User: The target is RlpA, an endolytic peptidoglycan transglycosylase from Nitrobacteraceae: MSTLECGIASIYSSVSEETASGEDTSSENFTAAHRTLPFGAVVHVQNEENGHTVVVRITDRGPFVAGRIIDVSQIAARELHFTGLAKVCLRIVWTPPNAGGGK

The starting minibinder has 78 residues: QDWDEWDEEEMIREIMEIFREFFDEAAERMPDDDPDGLEEIFEEFMKILNRAIQNGNMERFERMFRELLERRAKEAKQ

Predicted complex (target, then binder):
């Protein structure tokens, strides 16, 4: 019973803001950008083309290109075994506590 | 061990449940002016988890994760 989406993943290596001092989003951290998932959510990503999987933590927003649902860090792309675009399915495996989220 | 990947999603969910208790407690104890400590813990956890997934070796995961928890508990004990 999947509760999440499938679509195109890309690699979060664009240098749109190189002013980030020492915080390299394309480095060795398993992170990703997603349009709407809460920051801190942990997402299981399966590459539908080869079956490889990885878990990533949502730390940023985007991508804002139709059809693309997630940008993953370079280490995550390496573990998923793709270099450009890949078809993936996402499943949420953890979200931060919702302690004040609506009162 | 090397089960037929014993439903990887269910395994990850159980691991996240255990980590959730630790993470909630660490967040409560950390000073509000040191958010990097919490991020660092999460980053270490994510690396350990992904390595276990890649290798299919949950015994190493448990050992490394226990080491992480013990190190952080010592810091909180001041």
């Amino acid at each position: 019973m999947s509760t999440l989406e499938c679509g195109i993943a890309s690699i979060y290596s664009s240098v749109s803001e190189e002013t980030a001092s020492g915080e390299d989003t394309s480095s060795e951290n398993f992170t990703a950008a997603h349009r709407t998932l809460p920051f801190g959510a942990v997402v299981h990503v399966q590459n539908e083309e080869n079956g490889h999987t990885v878990v990533v933590r949502i730390t940023d927003r985007g991508p804002f290109v139709a059809g693309r649902i997630i940008d993953v860090s370079q280490i995550a792309a390496r573990e998923l075994h793709f270099t450009g675009l890949a078809k993936v399915c996402l499943r949420i495996v953890w979200t931060p506590p919702n302690a004040g989220g609506g009162k | 061990q090397d089960w037929d990947e014993w439903d990887e999603e269910e395994m990850i969910r159980e691991i996240m449940e255990i980590f959730r208790e630790f993470f909630d407690e660490a967040a409560e104890r950390m000073p509000d002016d040191d958010p990097d400590g919490l991020e660092e813990i999460f980053e270490e956890f994510m690396k350990i988890l992904n390595r276990a997934i890649q290798n299919g070796n949950m015994e190493r995961f448990e050992r490394m994760f226990r080491e992480l928890l013990e190190r952080r508990a010592k810091e909180a004990k001041q």

Where do they meet?

Advisor: The binder's first two helices lie against target strands carrying V42, H44, V55, R57, V93 and W94, beside a loop carrying N29 and F30. All structures and binding effects here are computed, and none is measured. Each variant is compared with the reference, the best design so far.

User: If we swap in F to A at position 42 and E to D at position 43, does the binder hold on any differently?

Advisor: Not really; predicted binding is about the same. In helix 2, A42 gives up the ring's packing on target V42 and W94. D43 adds a hydrogen bond to target N29 and takes over binder E39's salt bridge with R57. Loss and gain may cancel. The starting design remains the reference.

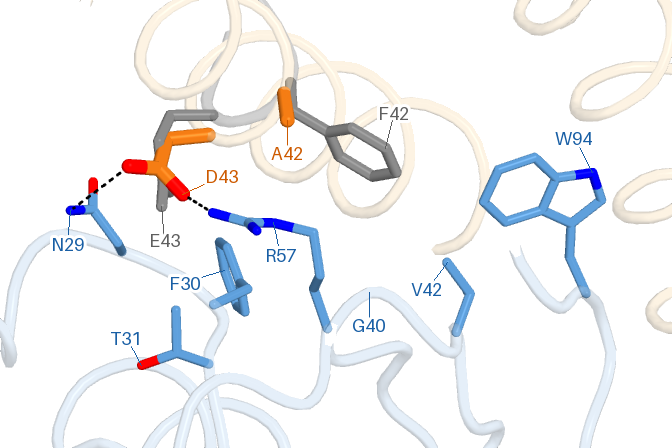
F to A at 42 and E to D at 43 near target N29, V42, R57 and W94, with old side chains gray, new ones orange and target residues blue. Here and below, any dashes link polar atoms that lie close in one sampled model; the discussion ignores those that don't recur across predictions.

User: Explain what F to Y at position 23 and N to M at position 50 do to binding.

Advisor: They impair predicted binding. Y23, in helix 1, reaches target P97. M50 packs against target F30, V54 and V55, but cannot make asparagine's hydrogen bond to the V55 backbone, and binder L49 and I53 leave V55. Extra packing may not repay those losses.

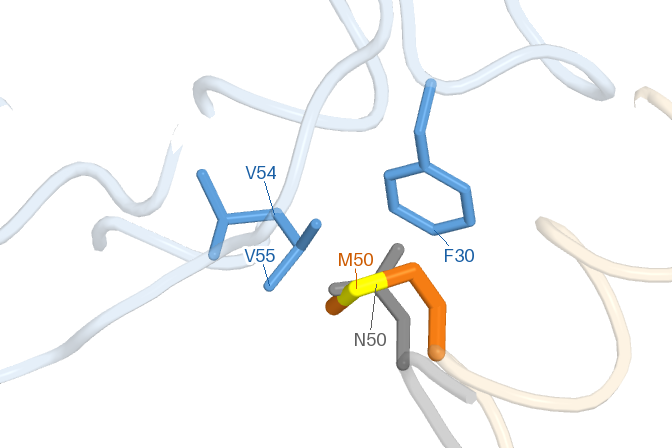
N to M at 50, beside target F30, V54 and V55.

User: Where does the variant with F to A at position 23 and M to V at position 46 stand?

Advisor: Ahead of the reference in the predictions, so both replacements carry forward. A23 meets target W94, where phenylalanine had no lasting contact. V46 keeps target V42 and V55, trading V56 and R57 for F30. The binder shifts, bringing its F19 onto target V42 and V93 while its E8 and E9 lose polar contacts. Smaller side chains may let the helices seat better.

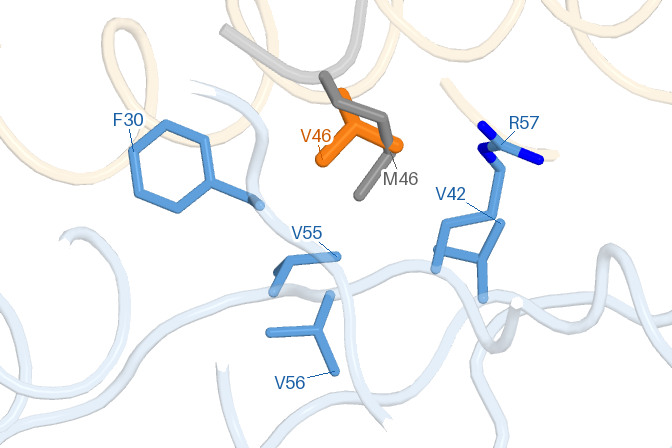
M to V at 46, among target F30, V42, V55, V56 and R57.

User: Do R to K at position 13, F to L at position 19 and L to M at position 49 cost us anything?

Advisor: Yes, much predicted binding is lost. Position 13 stays clear of the target, and M49 preserves the contact with target V55. L19, however, abandons target V42 and V93 for W94, and binder R20 loses its hydrogen bond to the V93 backbone. The missing ring is my main suspect.

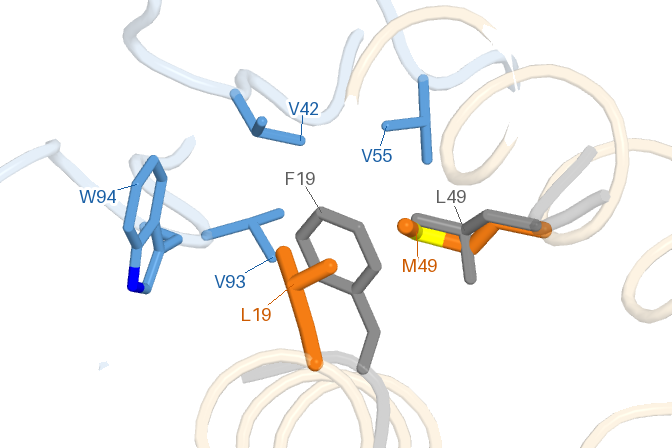
F to L at 19 and L to M at 49, near target V42, V55, V93 and W94.

User: Before I order V to A at position 46 with K to T at position 47, do they hurt binding?

Advisor: Yes, modelled binding suffers. V46 rests on target F30, V42 and V55, and K47 on F30, whereas both replacements only graze F30. They probably leave this hydrophobic patch underfilled.

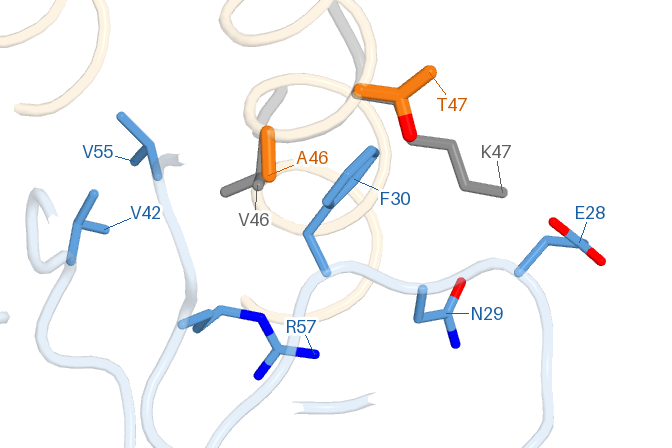
V to A at 46 and K to T at 47, facing target F30, V42 and V55.

User: Suppose A to S at position 23 and I to A at position 53 were present. Would the binder be poorer?

Advisor: Yes, far poorer by prediction. Polar S23 hardly reaches target W94, and A53 loses isoleucine's faint contact with target T53 and V55. Binder F19 and R20 also lose contacts with target V93, suggesting that small changes can unsettle helix 1.

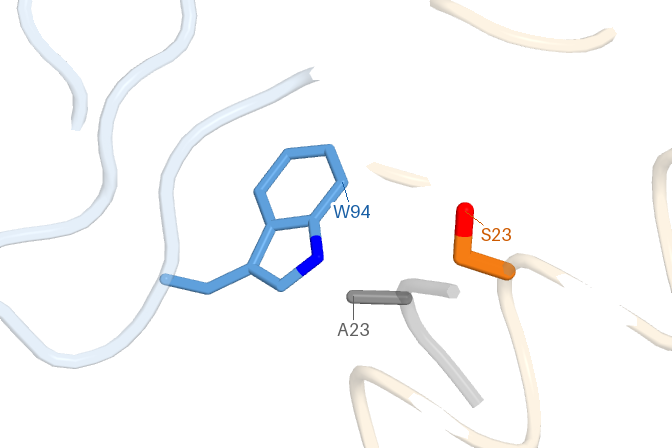
A to S at 23, beside target W94.

User: With E to D at position 43 and F to L at position 65, does the hold change?

Advisor: Yes, it is predicted to hold better, and this becomes the reference. The shorter D43 keeps the salt bridge with target R57 and adds packing and a hydrogen bond to N29, although binder E39 loses its bridge. Position 65, in helix 3, stays off the target. D43 is the likelier contributor, but is not isolated.

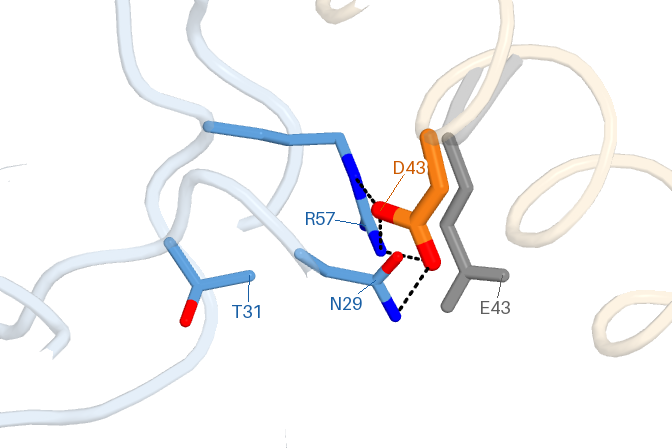
E to D at 43, near target N29, T31 and R57.

User: Explain the effect of F to Y at position 19 and A to F at position 23.

Advisor: They sharply impair computed binding. Y19 loses phenylalanine's packing on target V42 and V93, perhaps because a hydroxyl suits those valines poorly. F23 still meets target W94, but binder R20 no longer packs on V93 or W94, so the added bulk may crowd it out.

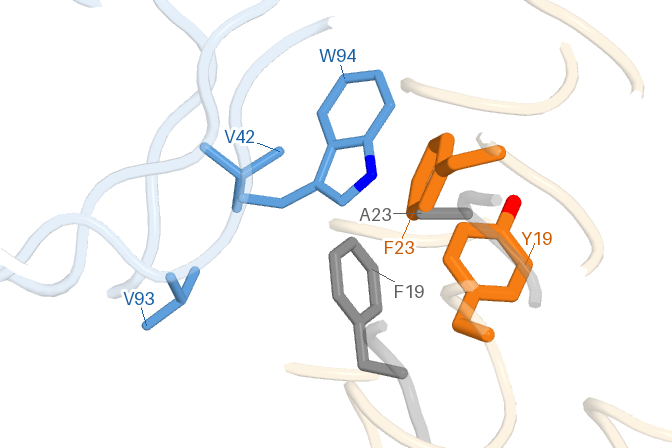
F to Y at 19 and A to F at 23, near target V42, V93 and W94.

User: Where do F to Y at position 42 and N to I at position 50 leave us?

Advisor: Far behind the reference, as modelled. Y42 keeps target W94 and adds P97. I50 extends its packing to target V56 and R57 but forfeits the hydrogen bond to the V55 backbone. The binder moves, and its F19 leaves target V42 and V93. Again, new packing apparently fails to compensate.

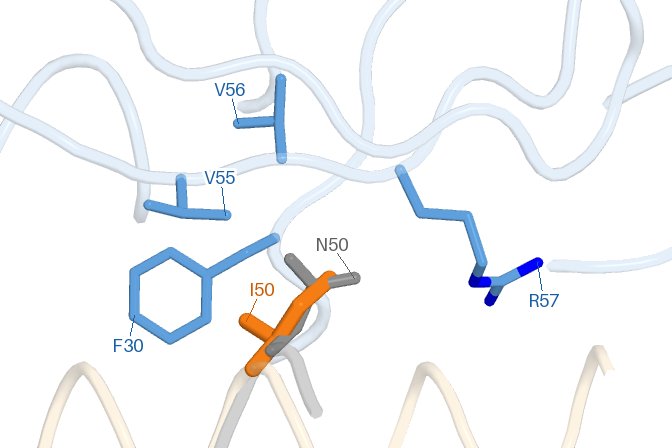
N to I at 50 near target F30, V55, V56 and R57, with the old binder overlaid on the new pose.

User: Is there a cost to M to F at position 16, E to A at position 39 and V to I at position 46?

Advisor: No, predicted binding gains, and all three enter the reference. F16 keeps target H44 and V93 and adds M1 and V55. I46 keeps target F30, V42 and V55 and adds R57, which A39 now only brushes. Binder F42 regains target V42. Fuller hydrophobic packing plausibly explains the gain, though the credit is shared.

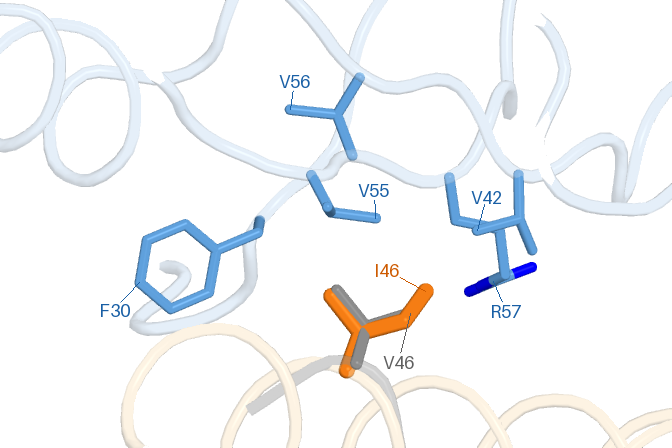
V to I at 46, among target F30, V42, V55 and R57.

User: Before R to E at position 13 and F to I at position 19 go on the order sheet, do they hurt?

Advisor: Yes, predicted binding suffers badly. Neither residue at 13 engages the target. I19 keeps target V93 but loses V42, while binder F16 leaves V55 and R20 leaves V93. A branched chain seems unable to span both valines as the ring does.

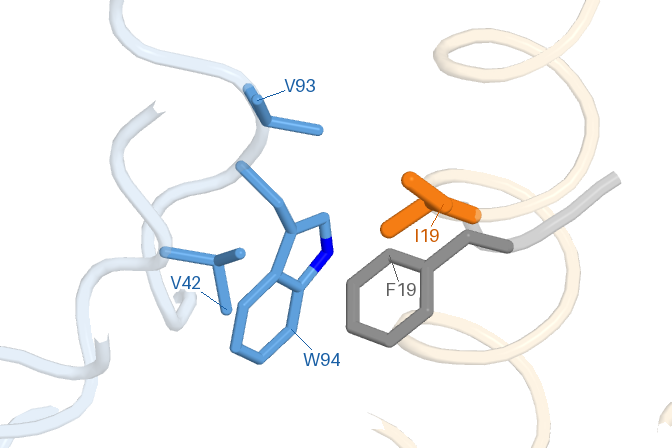
F to I at 19, near target V42, V93 and W94.

User: Suppose we had A to G at position 23, P to A at position 35 and F to I at position 42. A poorer binder?

Advisor: Yes, the prediction is poorer. G23 lacks the methyl that rests on target W94, and binder A27 loses W94 too. I42 keeps W94 but drops target V42. A35, in helix 2, newly reaches target K103, apparently without making up for the thinner packing.

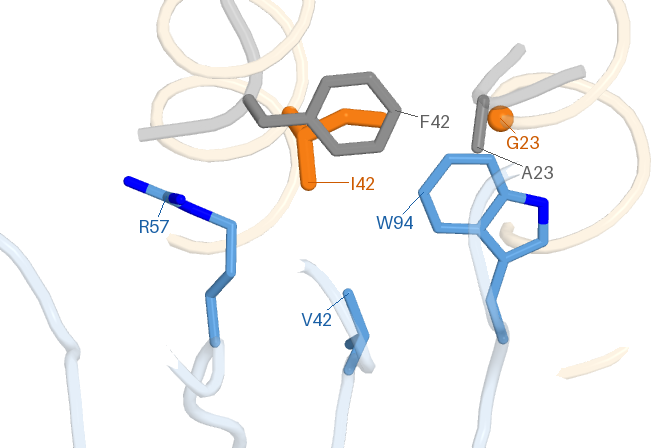
F to I at 42 and A to G at 23, near target V42, R57 and W94.

User: If we swap in A to V at position 26 and G to Q at position 37, is the hold different?

Advisor: Yes, it is predicted to loosen. Neither position steadily touches the target before or after, so the contacts do not explain this.

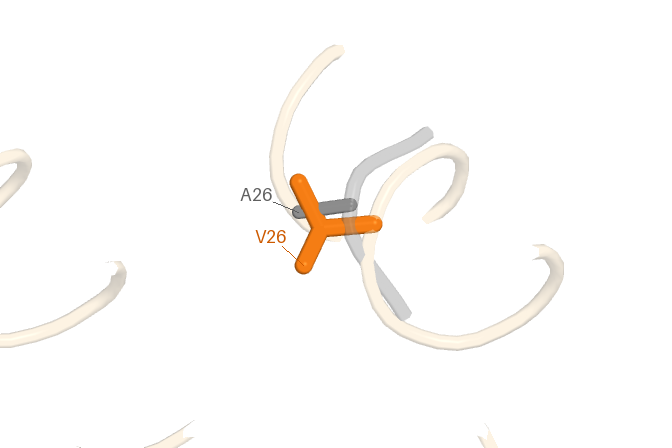
A to V at 26, with no target residue close enough to draw.

User: Explain what F to N at position 16, F to L at position 19 and R to H at position 20 do.

Advisor: They greatly impair modelled binding. N16 trades broad packing for a hydrogen bond to target V93's backbone. L19 keeps target V42 but exchanges V93 for W94. H20 hydrogen-bonds to W94 instead of V93, and binder D24 and A27 lose W94. The new polar contacts probably cannot replace two packed rings.

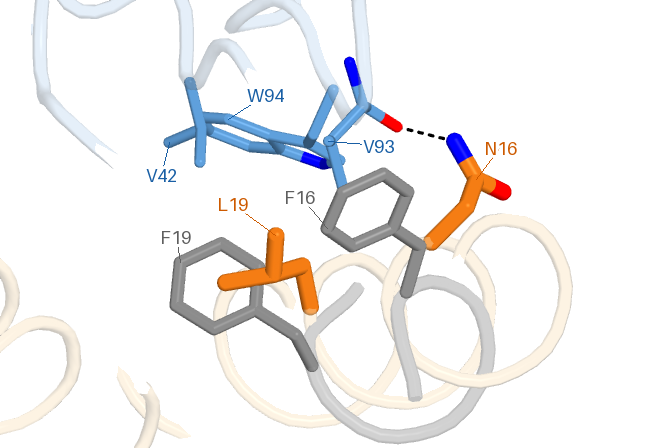
F to N at 16 and F to L at 19 near target V42, V93 and W94, with the old binder overlaid on the new pose.

User: Where does R to E at position 13 with E to A at position 59 stand?

Advisor: Level with the reference by prediction, so neither is kept. E13 gains a salt bridge with target R91, and position 59, in helix 3, stays off the target. Tolerating E13 here points to I19 as the problem in their earlier pairing.

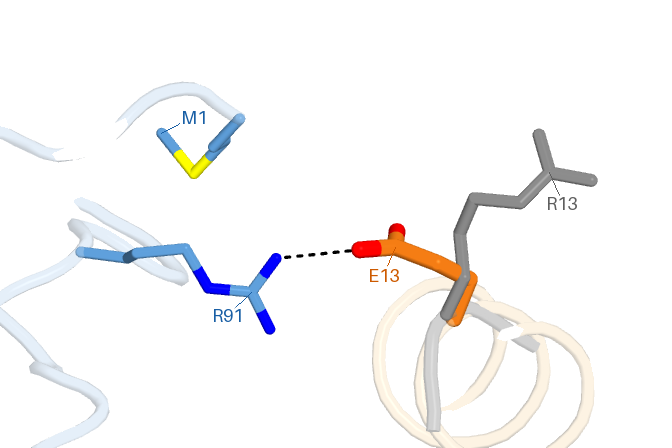
R to E at 13, near target M1 and R91.

User: Do R to L at position 20 and F to L at position 42 cost anything?

Advisor: Yes, computed binding is lost. L20 retains packing on target V93 and W94 but cannot donate arginine's hydrogen bond to the V93 backbone. L42 keeps W94 and trades target V42 for R57. Either could be responsible.

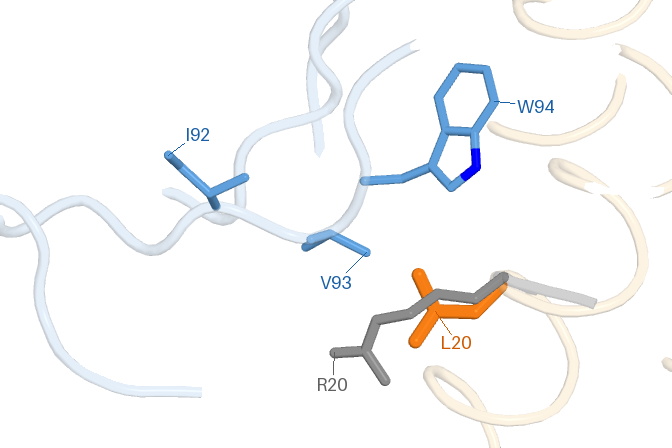
R to L at 20, beside target I92, V93 and W94.

User: Before I order R to D at position 13 and N to D at position 50, do they hurt binding?

Advisor: Yes, it is expected to suffer. D13 merely skims target M1. D50 keeps target F30 and the hydrogen bond to the V55 backbone, but loses packing on V55 and brings a negative charge near target E79, which likely repels it. Binder F16 also leaves V55.

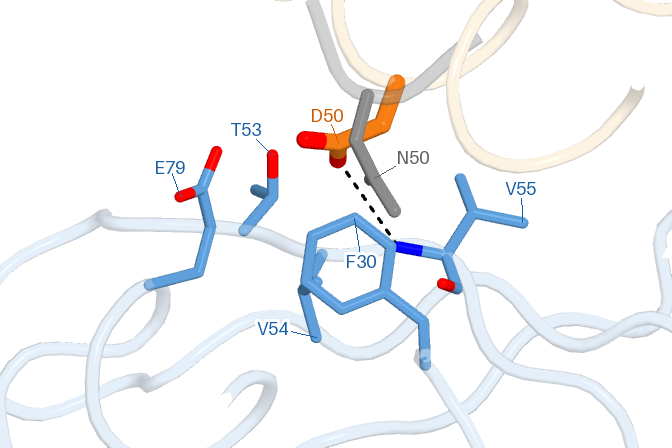
N to D at 50, near target F30, V55 and E79.

User: Which design is best overall, and what does this target want?

Advisor: The best carries F16, A23, A39, D43, I46 and L65, and is predicted to bind far better than the start, with a confidently modelled interface: QDWDEWDEEEMIREIFEIFREFADEAAERMPDDDPDGLAEIFDEFIKILNRAIQNGNMERFERMLRELLERRAKEAKQ

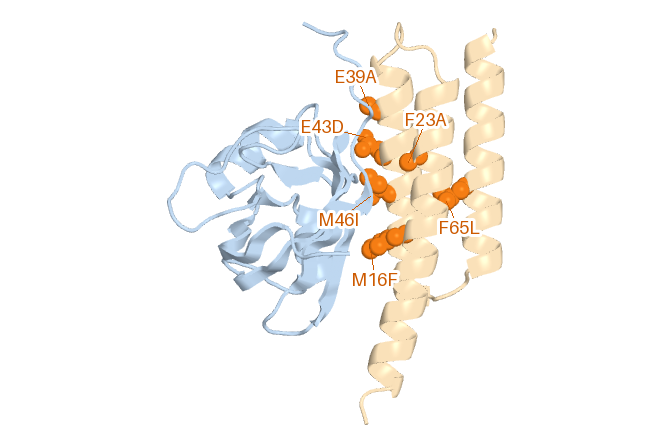
The final complex, with the target pale blue, the binder pale orange and side chains that differ from the start as orange spheres.

The predictions favor hydrophobic cover over target F30, V42, V55, V93 and W94: phenylalanine at binder positions 16 and 19, isoleucine at 46 and a small, nonpolar alanine at 23. F42 is worth keeping, though an early variant tolerates alanine there.

Around that core they favor specific polar partners: binder R20 for the target's V93 backbone, neutral N50 for its V55 backbone, and D43 for its N29 and R57. They disfavor replacing F19, shrinking 46 to alanine, trading backbone hydrogen bonds for packing, and placing an acid near target E79. Because the replacements come in groups, these single-position preferences remain inferences.